Side-chain replacements in a minibinder against a 4Fe-4S domain-containing protein

The target is a bacterial 4Fe-4S domain-containing protein.

Target sequence: MPSADLYPDKVDFLKYLDQSNCSQCGVFSCEKFIEMMKNGTKTPQECRFLDKKMAYAFELVLEIGKEWPEVPLLTHPRPGSVGLVELNRPGPNSLVLISGNNDYTEQVLMTVLGKTRSPFFVIFVNTDGNTVDMSLIYHTFTAERIYNALKETGIEEKVSRRELLIPGFAYSLKEDVEKLTGWTVRVGPVCVAELPLFLFEDWI

Starting binder sequence: MLELIATIDGEEYEGTAEEEDDLPDFIDEIREAVENGDELELRVIDDDTGEDIVEVLDDANEAWAFFRSNVIFKYYEKLVANQ

The two are predicted to dock like this:
């Protein structure tokens, strides 16, 4: 089973659907539509009332798991890269994505972000190589470490938007990070594979 | 609140998941039991819904997957719902 950042079975497809739309796709409910998409008996494109861009985002999320790296037991830290990565030539209005520095977390996140042409800054905060869930439990993912990462990477000189996306499990850090940094903090999904749906307006 | 019961070679170890600080010792017991090849049974009781799940786990990946899905994820899901 993958780490907390990988939780592919916890992608919340339901929150992106309108109940009335699902009934128009030949199923009794959105829950049934999702079940059929997951088992391959329907595709998102087979629902005529689902927006074409939204159908593509659903398809992308469903297919990302097929490119998932083989993830061993993740109870032990596995340090990956620390610092700033620039994807698709981000600028002053680009979103800053925050993650921890677990090697498998990095591999999966970069696989997901490889599916977009959209510009993003990504900052890998030093969590001592822990996955996000373990880093919160062991207190290696903190508002202070996020603040220090913002200073050490020089990101404040590169952006005017000053909006951070933090991992879904890090919800409890939101207020402390906002207070300490002065940035707007947005809480993302638990599974990074959900990003094409979650960041829909910023995803091309 | 989640109530946690690990039975390791017939010995019960109880815990709760009210705060993040509750989890490390419990995680360490599970990790040790799996590494030693001990018989492990995990029981998770959701006090809010009454759900009571018990699994006998003799594979490290299955034990950890069960714990993440039924303890860690559920704990954070409840945290978000209550805020």

Nothing here is measured in a laboratory: every structure and outcome is a computed prediction.

Problem: A colleague expects the binder variant E20->F to bind more poorly than the starting design. Does the prediction agree?

Solution: No, predicted binding is stronger. In the binder's first helix, E20 only grazes target L136, I137 and H139, whereas F20 packs against L136 and I137. These nonpolar side chains probably suit a phenyl ring better than a charged carboxylate. The variant becomes the parent sequence, the best design so far, on which further replacements are made.

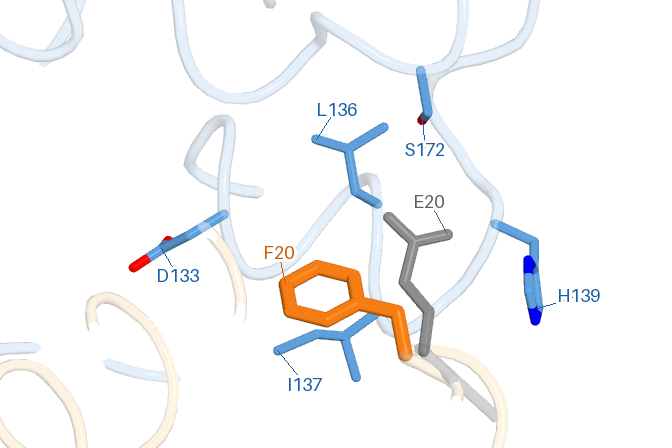
E20->F, with the old side chain in gray, the new one in orange, and target residues including L136, I137 and H139 in blue. Here and below, any dashes link polar atoms that lie close in one sampled model; the text goes by what most predictions agree on, which may be fewer bonds.

Problem: Is L23->V predicted to be a gain-of-affinity replacement?

Solution: No, it reduces predicted affinity, and the parent sequence stands. Both side chains meet target I137 from the first helix, and binder R68 even adds a contact with target A4, so no lost contact explains the decline. Valine's shorter reach and lower helix propensity may be responsible.

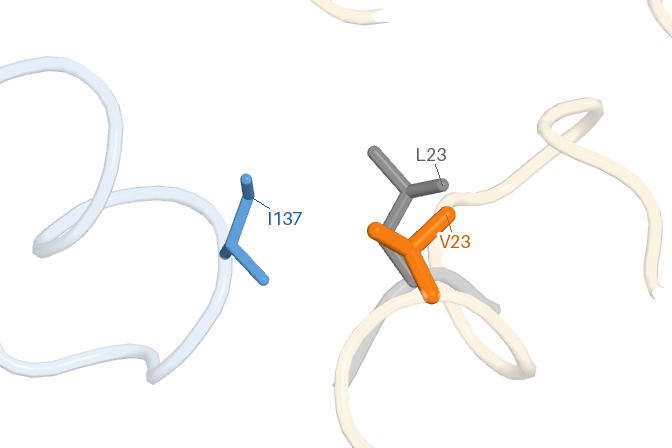
L23->V beside target I137.

Problem: Does F73->M sacrifice modelled binding strength?

Solution: Yes, modelled strength falls, so F73 stays. From the binder's second helix, F73 lies against target Y7, K10, F169 and V190, while methionine keeps only Y7 and K10. A slender, flexible chain seems to fill this site less well than a broad ring.

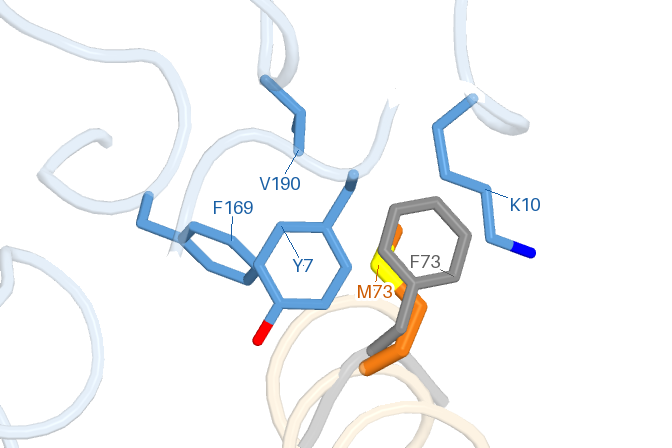
F73->M among target Y7, K10, F169 and V190.

Problem: Would you expect P24->A to make the binder stick better to the target?

Solution: No, predicted binding stays roughly where it is, and P24 is kept. This first-helix proline rests on target I137 and Y138; alanine reaches only Y138. Elsewhere, binder F20 gains target F169 and binder N61 gains target P2, while binder R68 loses a hydrogen bond to target T131. The changes may offset one another.

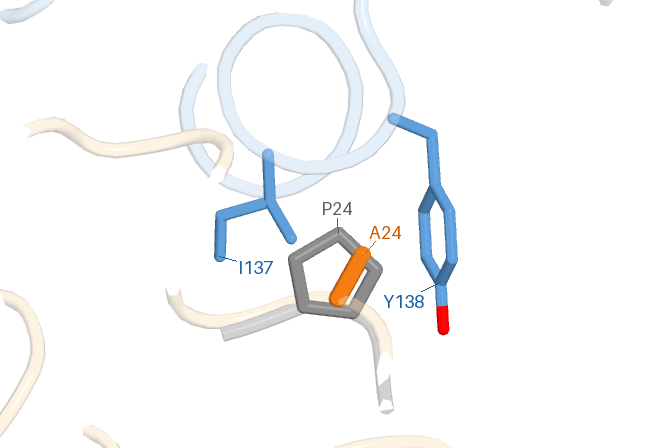
P24->A next to target I137 and Y138.

Problem: How would predicted binding shift if the binder took on F73->L + Y76->F?

Solution: It is predicted to weaken, so neither second-helix replacement is kept. Binder L73 holds target K10 and F169 but gives up Y7 and V190. Binder Y76 contacts target G168, F169 and V190, whereas F76, lacking the hydroxyl, contacts L136 and F169. Binder R68 also loses its hydrogen bond to target T131, and binder I72 leaves target F169. Poorer coverage around target V190 may matter, but the replacements cannot be judged separately.

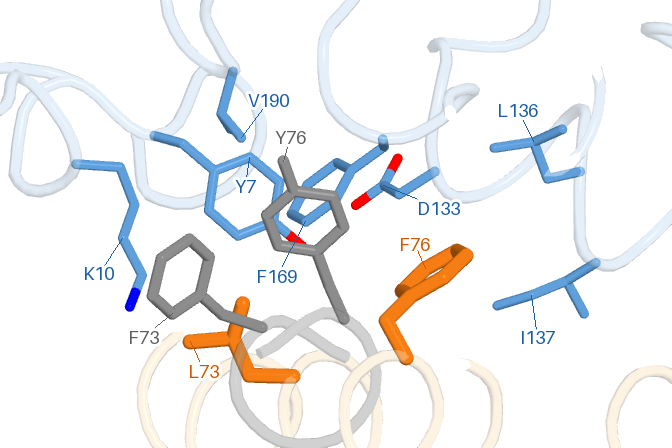
F73->L + Y76->F with target residues including Y7, K10, L136, F169 and V190.

Problem: If L79->G were the only difference from the parent sequence, would computed binding remain the same?

Solution: No, computed binding increases, and G79 joins the parent sequence. In the second helix, leucine merely brushes target S172, and glycine just brushes target Y171. Nearby, however, binder Y76 now packs against target Y171. Removing the leucine side chain may give these rings room to meet.

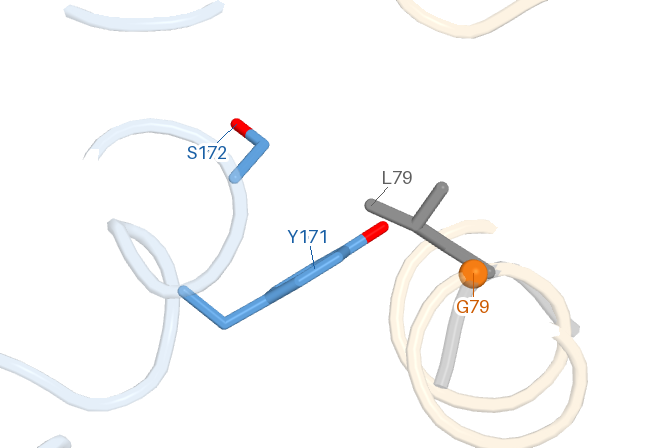
L79->G near target Y171 and S172.

Problem: Is it true, as a colleague thinks, that S69->W gives poorer predicted binding than the parent sequence?

Solution: Yes, predicted binding is poorer, and S69 remains. This second-helix serine makes only glancing contact with target D9 and K10. Tryptophan presses against both and against target A4, while binder I72 gains target D133. More contact does not help here, perhaps because the bulky ring screens charged groups from water.

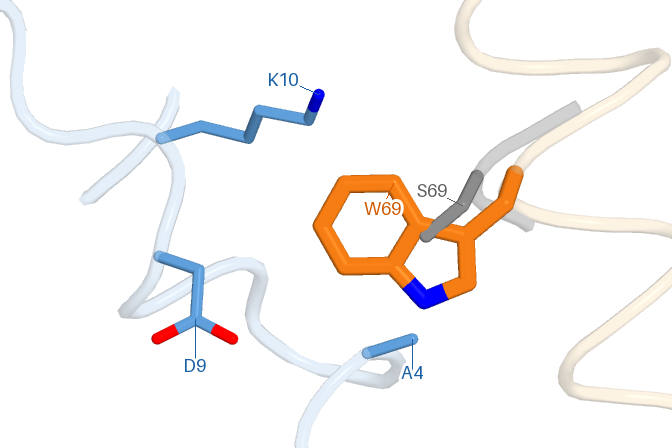
S69->W beside target A4, D9 and K10.

Problem: Does F20->H + F73->H bring a gain in computed affinity?

Solution: No, computed affinity drops sharply, and both phenylalanines stay. H20 has no stable partner, where F20 has target L136 and I137. H73 exchanges target Y7, K10 and V190 for S3, A4, D133 and F169, hydrogen bonding to D133 and the A4 backbone. The binder shifts on the target: its Y76 moves from target G168 to D133 and L136, and its R68 and I72 lose target Y7 and F169, respectively. Polar rings probably substitute poorly for nonpolar anchors, though each replacement's share is unknown.

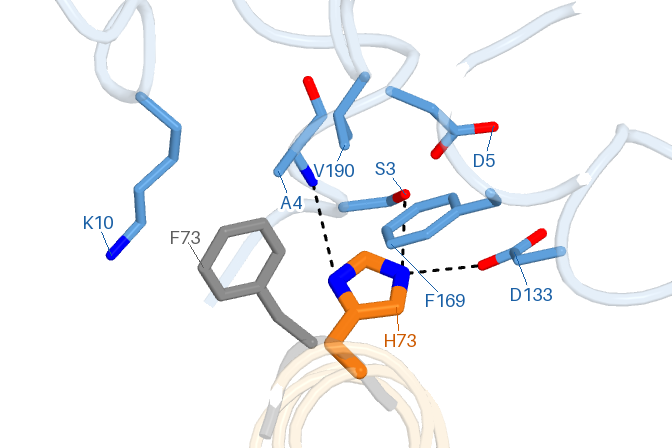
F73->H with target residues including S3, A4, D133 and F169.

Problem: Does R68->K + Y76->F sacrifice predicted binding strength?

Solution: Yes, predicted strength is lost, and the parent sequence is unchanged. In the second helix, K68 keeps arginine's contact with target Y7 and salt bridge to target D133, but hydrogen bonds to the target backbone at A4 instead of L74. F76 retains target F169 and Y171 while trading G168 and V190 for D133 and L136. Among other adjustments, binder F73 swaps target V190 for F169, and binder R31 loses a hydrogen bond to target Y138. Both variants containing F76 lose contact with target V190, which is suggestive, but neither isolates that replacement.

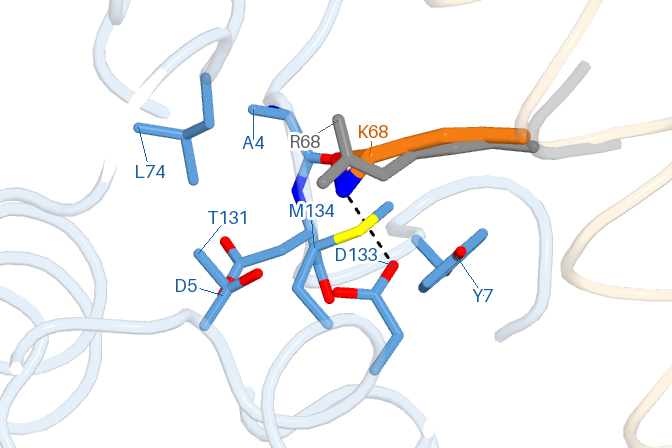
R68->K with target residues including A4, Y7, L74 and D133.

Problem: In your view, does W64->R make the modelled binder stick better?

Solution: No, modelled binding becomes far worse, so W64 is retained. The second-helix tryptophan lies on target L73 and T75, while arginine keeps only target L73. This stretch of target loop probably prefers a wide, largely nonpolar ring to a flexible, charged chain.

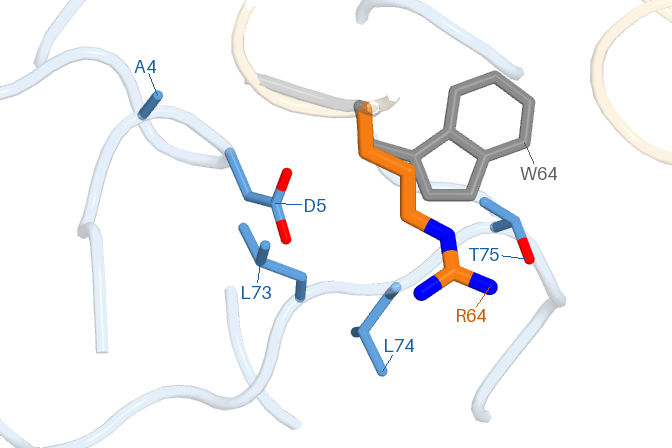
W64->R near target L73, L74 and T75.

Problem: How would computed binding shift with D21->E + Y75->L?

Solution: It is predicted to strengthen greatly, and both replacements enter the parent sequence. In the first helix, D21 rests against target H139, whereas the longer E21 only skims target I137. In the second, Y75 has no lasting target contact, and L75 lightly touches target Y171. Binder F73 gains target F169. These modest changes do not explain so large an improvement, and neither replacement can be credited alone.

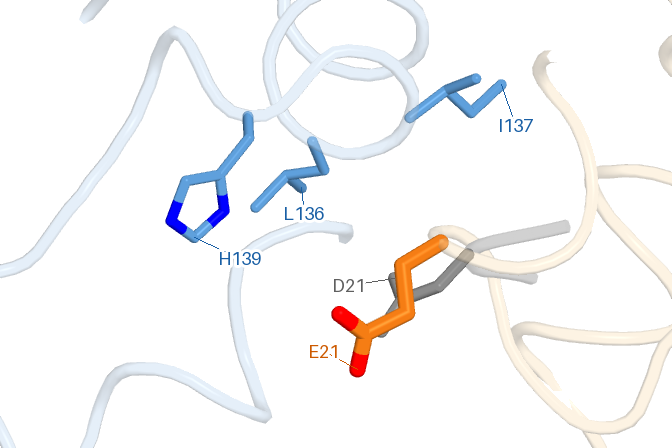
D21->E beside target L136, I137 and H139.

Problem: If F20->L were the only difference from the parent sequence, would predicted binding remain the same?

Solution: Yes, predicted binding is about the same, and F20 stays. Phenylalanine covers target L136, I137 and F169, and leucine only I137. Binder E21 gains target H139, while binder F73 loses target F169. Nonpolar contact with I137 may be most of what position 20 needs to supply.

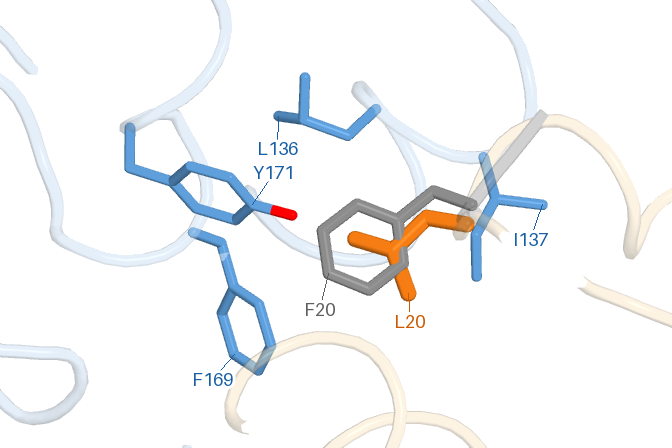
F20->L among target L136, I137, F169 and Y171.

Problem: A colleague suspects that N61->Q binds more poorly than the parent sequence. Is that the prediction?

Solution: No, predicted binding is comparable, and N61 is kept. This second-helix asparagine grazes target M1, P2's more distant neighbor in the interface P72, and L73, while the longer glutamine settles against target P2 and L73. The closer contact apparently adds little.

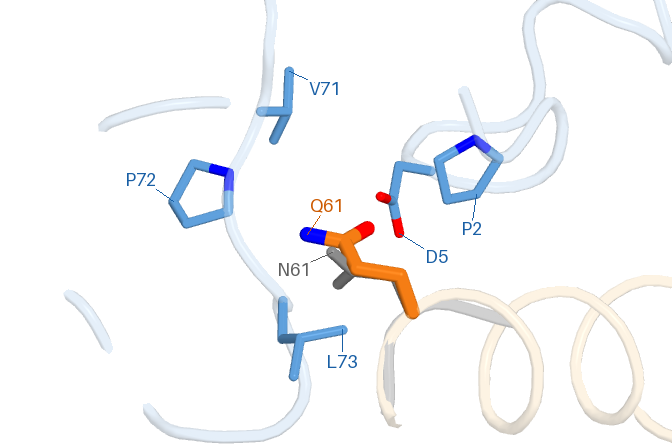
N61->Q with target residues including P2, P72 and L73.

Problem: Is L23->Y computed to be a gain-of-affinity replacement?

Solution: No, computed affinity falls steeply, and L23 remains. Tyrosine loses leucine's contact with target I137 and finds no stable substitute, although binder E21 gains target H139 and binder W64 gains target M134. Since the smaller valine also does worse, this position seems to depend on leucine's particular size and shape.

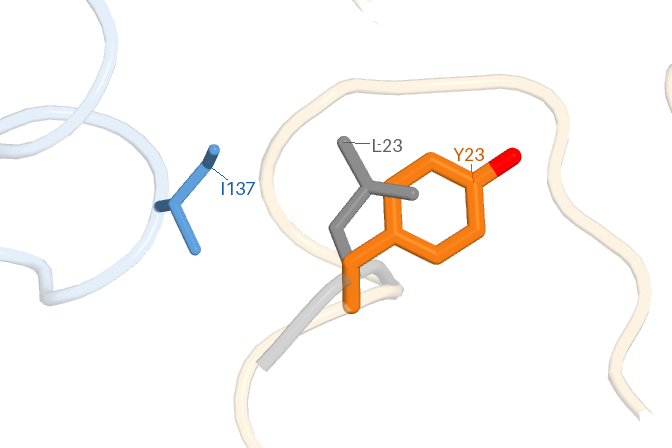
L23->Y beside target I137.

Problem: Does D28->E sacrifice modelled binding strength?

Solution: No, modelled strength is preserved, though without a gain D28 stays. Either acid hydrogen bonds from the first helix to target Y138, so the interaction appears to tolerate an extra methylene group.

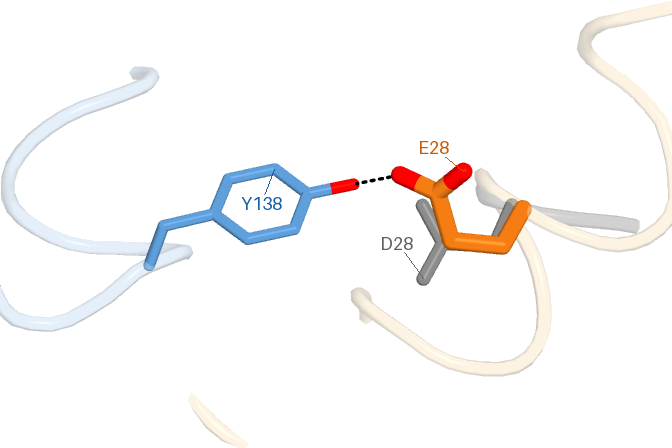
D28->E next to target Y138.

Problem: Would you expect N61->M to make the binder stick better?

Solution: No, predicted binding hardly moves, and the replacement is not carried forward. Methionine packs against target L73, replacing asparagine's faint contacts with target M1, P72 and L73. Together with the glutamine variant, this suggests a tolerant position.

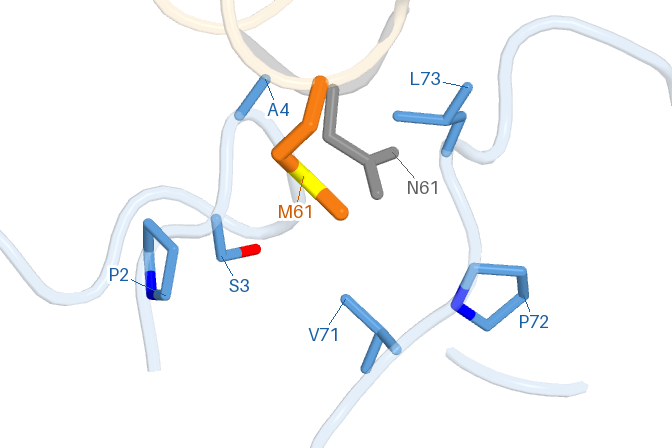
N61->M with target residues including P2, P72 and L73.

The best design overall carries E20->F + D21->E + Y75->L + L79->G. It has a confidently modelled interface and is predicted to bind far better than the starting design.

Final binder sequence: MLELIATIDGEEYEGTAEEFEDLPDFIDEIREAVENGDELELRVIDDDTGEDIVEVLDDANEAWAFFRSNVIFKLYEKGVANQ

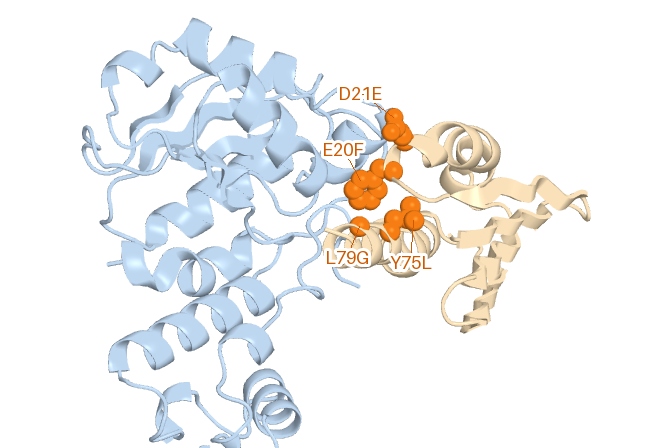
The final complex, with the target in pale blue, the binder in pale orange, and the side chains that differ from the start as orange spheres.

The predictions favor a binder whose first helix covers the nonpolar surface around target L136 and I137, with phenylalanine or leucine at position 20 and leucine at 23, supported by P24 and I27. Polar contacts lie alongside: an acid at binder position 28 hydrogen bonds to target Y138, binder R31 to target T75 and Y138, and binder E35 to target T75 and H76.

On the second helix, the predictions favor large aromatic side chains: W64 against target T75, and F73 among target Y7, K10, F169 and V190. Binder Y76, against target G168, F169, Y171 and V190, and binder R68, which forms a salt bridge with target D5 in the final model, also look worth keeping, although both are replaced only in combinations. Glycine is favored over leucine at 79, E21 and L75 are favored as a pair, and positions 24 and 61 tolerate the replacements tried. The predictions disfavor glutamate at binder position 20, valine or tyrosine at 23, arginine at 64, tryptophan at 69, methionine at 73, and histidines at 20 and 73 together.